Designing a minibinder against a DUF86 domain-containing protein

The starting design was a 73-residue helical minibinder that laid its first helix against a mostly helical surface of its target, a DUF86 domain-containing protein. All structures and binding outcomes here were computed, not measured.

Target sequence: MAKQRFEYSSKFETANDCIKKLRNLSRQVPTYAEYIKSWLIKDATERNLHKTIEAIIDIGKMIVADKGLKAPESNREAFYILAENDLFPVEYLNLMDKMIGMRNVIVHGYDKVEDNIVYGVLKKNIKDINKITAYLRKISL

Starting binder sequence: GLSKAEKKQVLAVRRLLDKVAKNGGNVSDDEMRRRLRKALSAEQADEIVAIIRANPDTGDAADIILRRFFGLD

Here is the predicted structure of the unmutated complex.
Amino acid sequence: MAKQRFEYSSKFETANDCIKKLRNLSRQVPTYAEYIKSWLIKDATERNLHKTIEAIIDIGKMIVADKGLKAPESNREAFYILAENDLFPVEYLNLMDKMIGMRNVIVHGYDKVEDNIVYGVLKKNIKDINKITAYLRKISL
Amino acid sequence: GLSKAEKKQVLAVRRLLDKVAKNGGNVSDDEMRRRLRKALSAEQADEIVAIIRANPDTGDAADIILRRFFGLD
């Protein structure tokens, strides 16, 4: 009980901290040209997206287990299971699939993740990622 | 937002695309139609199968299907 609540709290804290950093990074690069020129901002963006996505995946899988739902066969399926049980917005499944795909490339890709995809998430989806963490927090209680 | 029926349809499409990706595209048209028909009409299923066949990258197929049939992204 206390250990499990600590694990949830720790992962939400990581996600929230990384989201704050991503908002700051987004403000620093109003154009793609500025983003692509800064190896430092690219690395920071990728790292903070990776950590946010990892935390969200872990939380989603923990909720599936805690709710006694079917064990997922993949990270993506965890969110399909939650959505099927009205515990995750269907509207965010496409973003989740994109983020899981991005994380997989970051972790083990032979090639670099595509800069335009990362920049797109940084500029367009931070609010959506924050909403995803809020949904997961609500259903984890 | 999406209706309850539309949510079921989106989930059927997402699960099919995940299966197609896991099997390297080796899912028969009849199997794809069968899975889609659980939530979609025969006409919609035929259109979606055609889109999947025309787009070997399942991410590209997903983007086209979700936008065209559900107004998503």

Along binder helix 1, K7 and V10 rested on target V90, while L11 lay against target Y80, A83, E84 and V90. Binder R14, R15 and D18 gathered around target Y80, with the arginines also reaching acidic side chains nearby. From helix 4, binder L66 touched target N94. Each variant was made from the running best, initially this design, and compared with it.

Variant 1. R14E and K22L changed helix 1. R14 had touched target Y80, hydrogen-bonded to N94 and formed a salt bridge with D97; K22 had grazed target E73 and S74. Predicted binding suffered. No reliable bound arrangement emerged, but glutamate facing target D97 would plausibly turn attraction into repulsion.

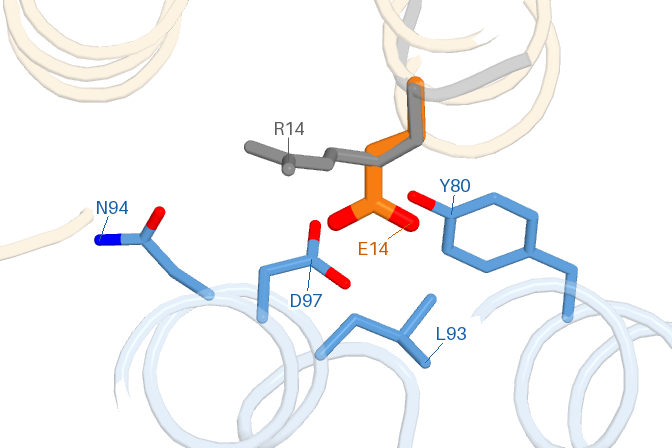
R14E overlaid on the earlier pose near target Y80, N94 and D97, with the old side chain gray, the new orange and target residues blue. Only one of the repeated predictions is pictured each time, with dashes for its possible hydrogen bonds; the text goes by what most predictions agree on, which may be fewer bonds.

Variant 2. D63N in helix 4 and D73M at the binder's tail replaced aspartates that had only brushed target N94. With these changes, the binder was expected to bind less avidly. Its placement was uncertain, and such faint contacts did not explain the loss.

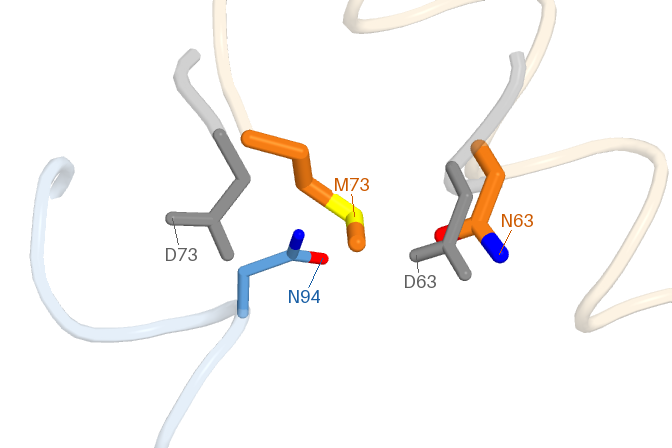
D63N and D73M with target N94.

Variant 3. V10R replaced the valine resting on target V90, and K22S shortened the lysine near target E73 and S74. The result was a weaker predicted binder, with no dependable pose. A long, charged arginine may have suited the nonpolar contact poorly, though neither change was tested alone.

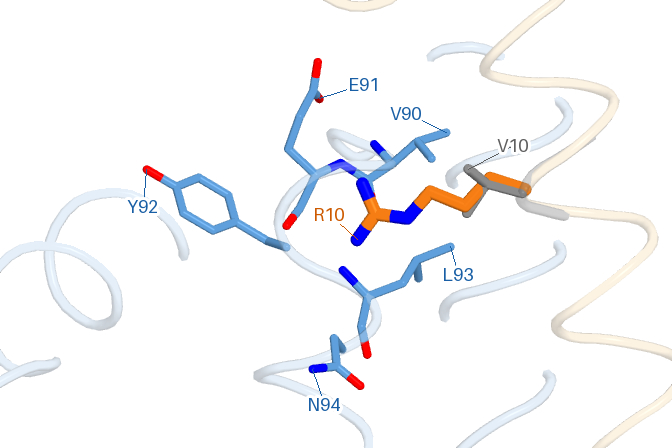
V10R overlaid on the earlier pose, near target V90, E91 and N94.

Variant 4. K7R, R14M and D29T came together. K7 had touched target V90, and R14 target Y80, N94 and D97; D29, in helix 2, had no lasting contact. Predicted binding improved greatly, and this became the running best. R7 kept target V90 and added a salt bridge to D86, while M14 gave up target D97 and lay against Y80, L93 and N94. Binder A62 and the G59 backbone replaced L66 at target N94. Arginine's reach and methionine's flexible, nonpolar chain may both have helped, but their contributions could not be separated.

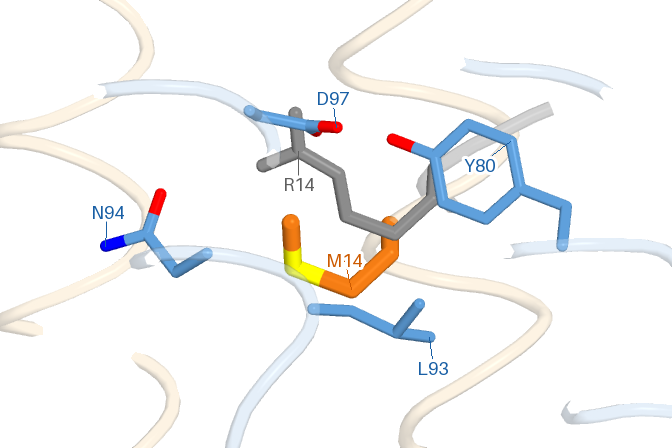
R14M among target Y80, L93, N94 and D97.

Variant 5. V10Y, A54E and G59S altered, respectively, the valine on target V90, a helix 3 residue without steady contact, and the glycine whose backbone hydrogen-bonded to target N94. The modelled binder held less avidly. Y10 hydrogen-bonded to the backbone of target V90 and E91, but binder positions 59 and 62 lost target N94, L11 lost target V90, and L72 lost target E91. The large ring may have displaced its neighbours.

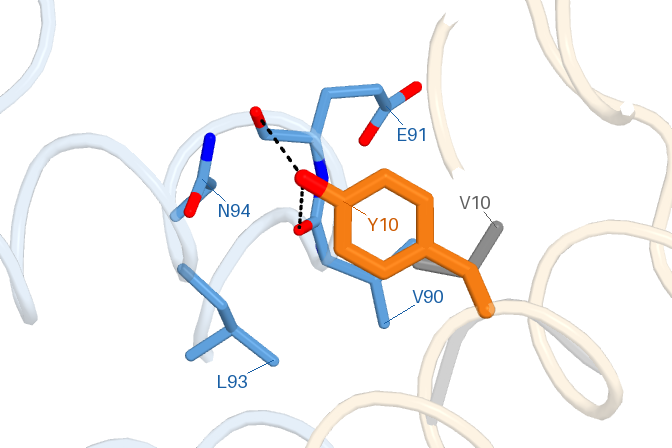
V10Y beside target V90, E91, L93 and N94.

Variant 6. L72N alone replaced a binder loop leucine that lay against target E91. The swap left a weaker binder in the prediction. N72 made no lasting contact, suggesting that leucine's packing, perhaps against the glutamate's carbon stem, had been useful.

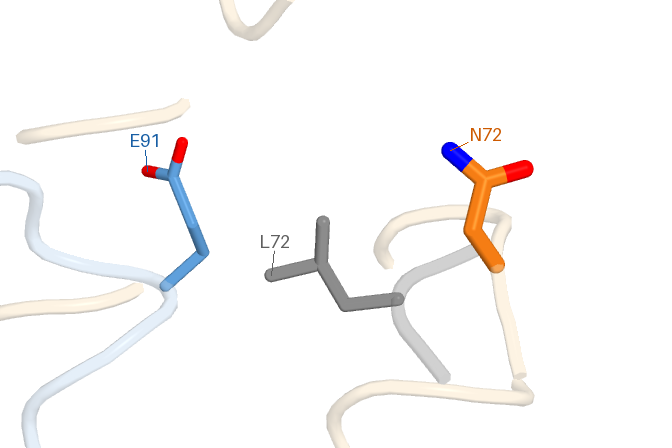
L72N near target E91.

Variant 7. R7N, A62N and L72K replaced residues touching target D86 and V90, target N94, and target E91, respectively. Computed binding suffered badly. N7 kept target V90 but lost the salt bridge, and K72 had no steady partner. N62 hydrogen-bonded to target N94 as binder G59 let go. The losses at positions 7 and 72 probably outweighed any gain.

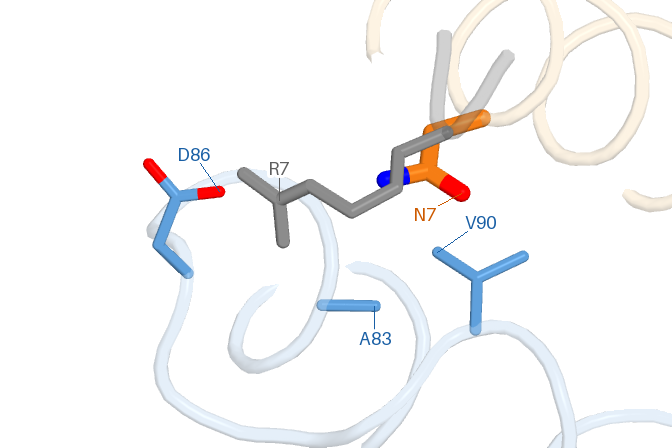
R7N beside target A83, D86 and V90.

Variant 8. L72R put a positive charge in place of the leucine against target E91. With it, the binder was predicted to bind less avidly. R72 formed no steady contact: opposite charges need not pair, and a loop may hold a long side chain too loosely for that.

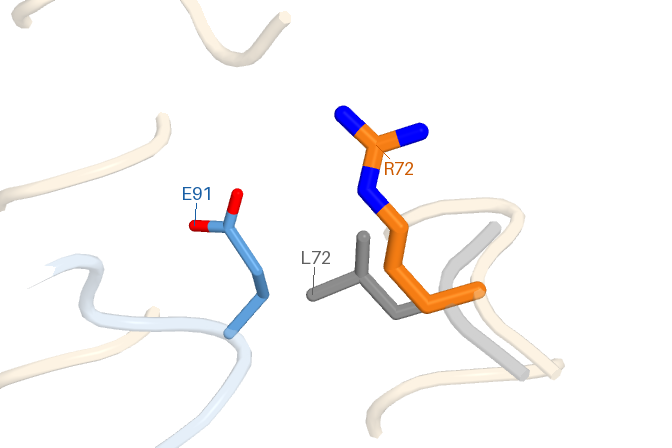
L72R near target E91.

Variant 9. L2V trimmed a loop residue that skimmed target V90 and E91, and M14Y replaced the methionine against target Y80, L93 and N94. The binder ended up far weaker in the calculation and could not be placed reliably. A rigid ring may not have fitted where methionine could bend.

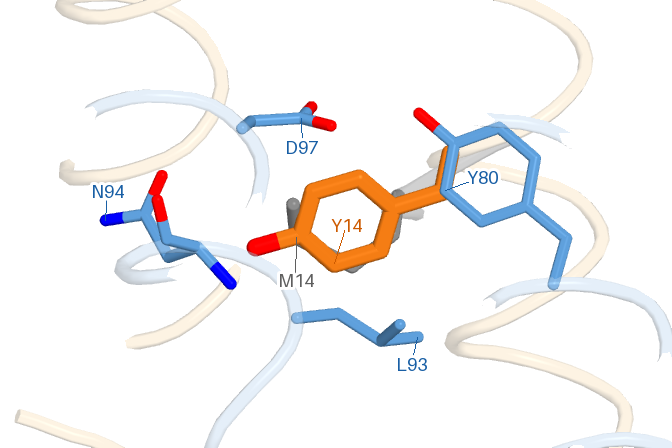
M14Y among target Y80, L93, N94 and D97.

Variant 10. L2I altered the same peripheral leucine, while R15P removed an arginine that touched target Y80 and formed salt bridges with E77 and E84. Predicted binding fell sharply, leaving no trustworthy pose. Proline lacks both the charge and the backbone NH that helices use, so it probably also distorted helix 1.

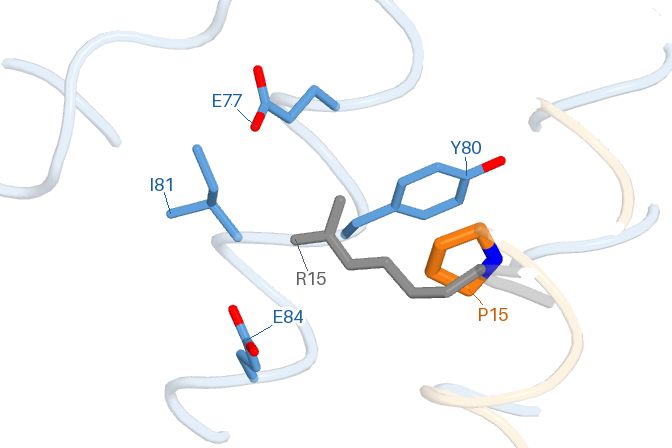
R15P beside target E77, Y80, I81 and E84.

Variant 11. A21D added an acid at a helix 1 position with no steady target contact. The binder was expected to bind more avidly, and the change was carried forward. D21 formed a salt bridge with target R76, the likely source of the gain. Elsewhere, binder L11 gained packing against target Y80 and L93, and binder L66 replaced G59 and A62 at target N94.

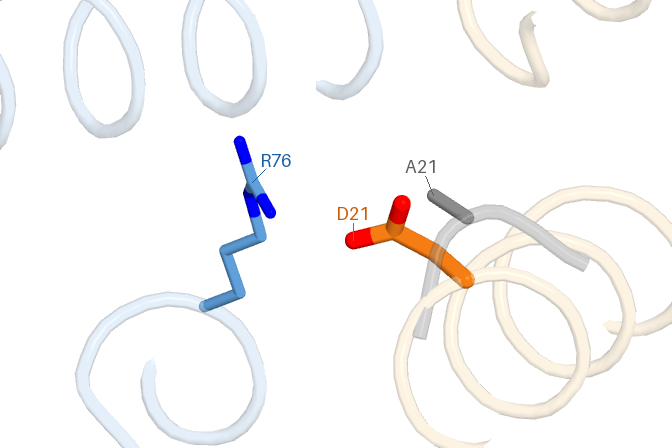
A21D with target R76.

Variant 12. D18Y replaced an aspartate lying on target Y80, and R67P a helix 4 arginine with no lasting target partner. The swap gave a stronger predicted binder, the new running best. Y18 lay against target R76 and Y80 and hydrogen-bonded to S74. Binder K22 paired with target E73, although L11 lost its recent gains and D63 lost a salt bridge to target K98. Tyrosine's broad ring and hydroxyl offered the likelier explanation, but D18Y was not isolated.

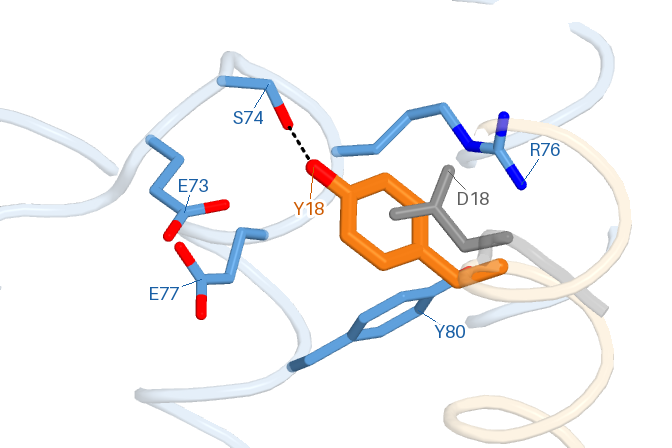
D18Y among target E73, S74, R76 and Y80.

Variant 13. R15E reversed the charge paired with target E77 and E84, which also lay near target K70; D63A removed a hydrogen bond to target N94. Modelled binding suffered severely. E15 still touched target Y80 but sat close to the like-charged E84, and A63 had no steady contact. Exchanging salt bridges for repulsion probably did much of the damage.

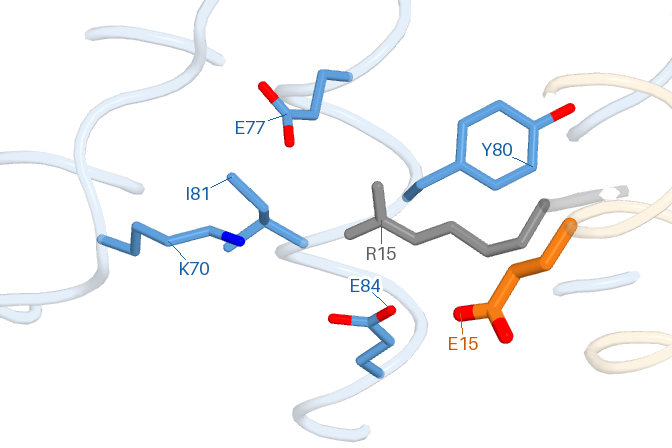
R15E among target K70, E77, Y80 and E84.

Variant 14. M14R restored arginine where methionine met target Y80, L93 and N94, and R15V removed the partner of target E77 and E84. With both, the binder was predicted to bind far less avidly. No clear pose emerged, plausibly because nonpolar packing and charge pairing were disturbed together.

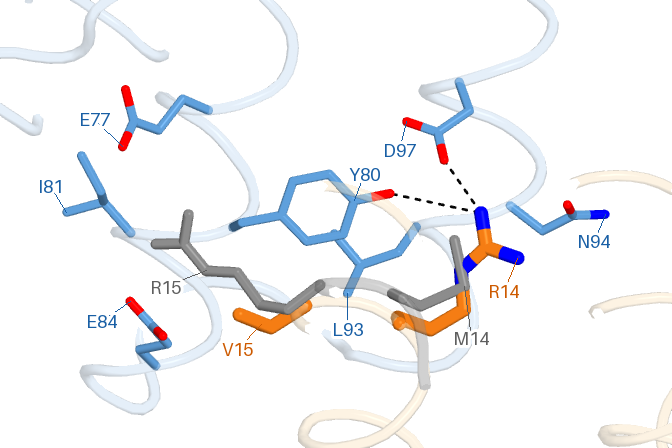
M14R and R15V near target E77, Y80, E84, L93 and D97.

Variant 15. M14F, R15P and Y18M replaced side chains surrounding target Y80. The computed binder ended up much weaker, with no well-defined position on the target. Proline within helix 1 was again a suspect, so the result said little about phenylalanine or methionine individually.

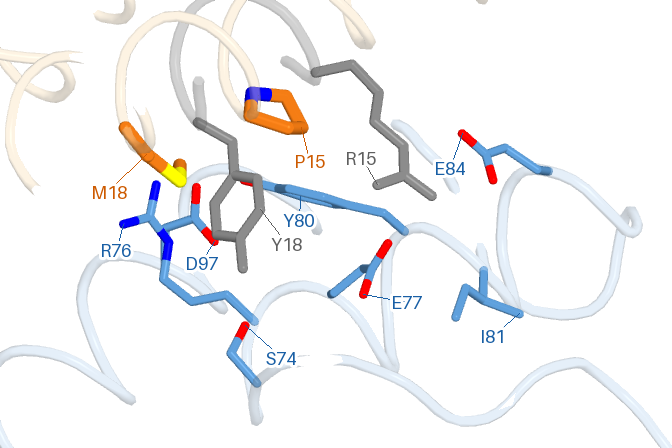
Y18M and R15P overlaid on the earlier pose, near target S74, R76, E77, Y80 and E84.

Variant 16. L11R alone replaced the leucine nestled against target A83, E84 and V90. Predicted binding dropped steeply, and no convincing complex was found. Despite the nearby glutamate, this spot probably needed a compact nonpolar side chain and could not house arginine's length and charge.

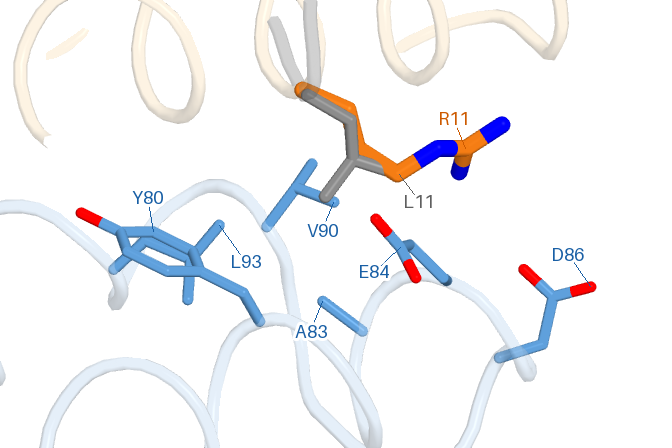
L11R among target Y80, A83, E84 and V90.

Variant 17. R15M neutralized the arginine paired with target E77 and E84, and L72Y replaced the leucine on target E91. With these, the binder was expected to hold less avidly. M15 lay against target Y80 and E84, and Y72 kept target E91. Since packing survived, the missing salt bridges were the likelier cause.

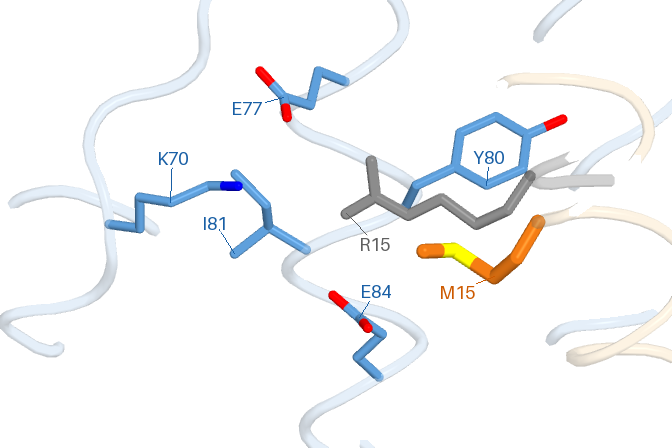
R15M among target K70, E77, Y80 and E84.

Variant 18. V10W, Y18W and L72N changed the residues touching, respectively, target V90, target S74, R76 and Y80, and target E91. The swaps left a far weaker predicted binder. W10 hydrogen-bonded to the backbone of target V90, W18 spread over target R76, E77 and Y80 without bonding to S74, and N72 lost its contact. L72N had already been unfavorable alone; the tryptophans may have added to the cost.

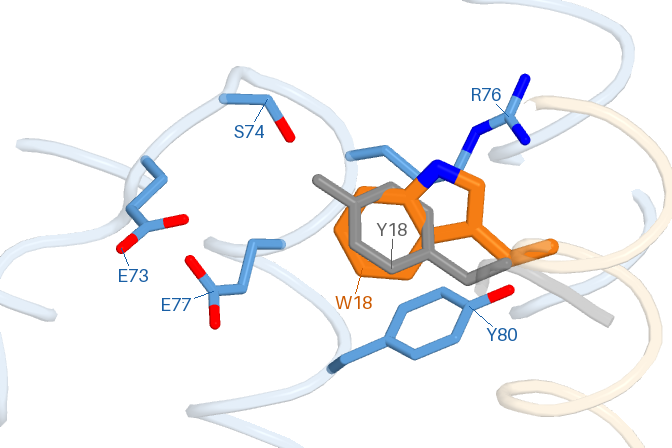
Y18W among target S74, R76, E77 and Y80.

The best design overall was variant 12, carrying K7R, R14M, D18Y, A21D, D29T and R67P. It was predicted to bind far better than the start, with a confidently modelled interface.

Final binder sequence: GLSKAERKQVLAVMRLLYKVDKNGGNVSTDEMRRRLRKALSAEQADEIVAIIRANPDTGDAADIILPRFFGLD

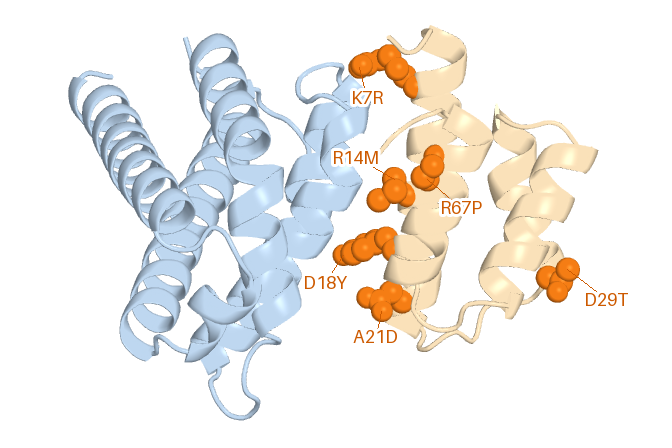
The final complex, with the target pale blue, the binder pale orange and side chains differing from the start as orange spheres.

The predictions favor a binder whose first helix combines nonpolar packing with matched charges. The packing comes from a small V10 on target V90, L11 against target A83 and V90, and a flexible M14 against target Y80 and L93. At position 18 they favor tyrosine, which covers target R76 and Y80 while hydrogen-bonding to S74. Positive side chains at binder positions 7, 15 and 22 meet target D86, E77 with E84, and E73, respectively, and an acid at 21 meets target R76. Beyond helix 1, binder D63 and L66 support target N94, and leucine at 72 rests on target E91.

The predictions disfavor arginine at 11 and polar replacements at 72, both tested singly. With less certainty, because the changes came in groups, they also disfavor bulky residues at 10, rings or charges at 14, losing arginine at 7 or 15, and proline within the binding helix.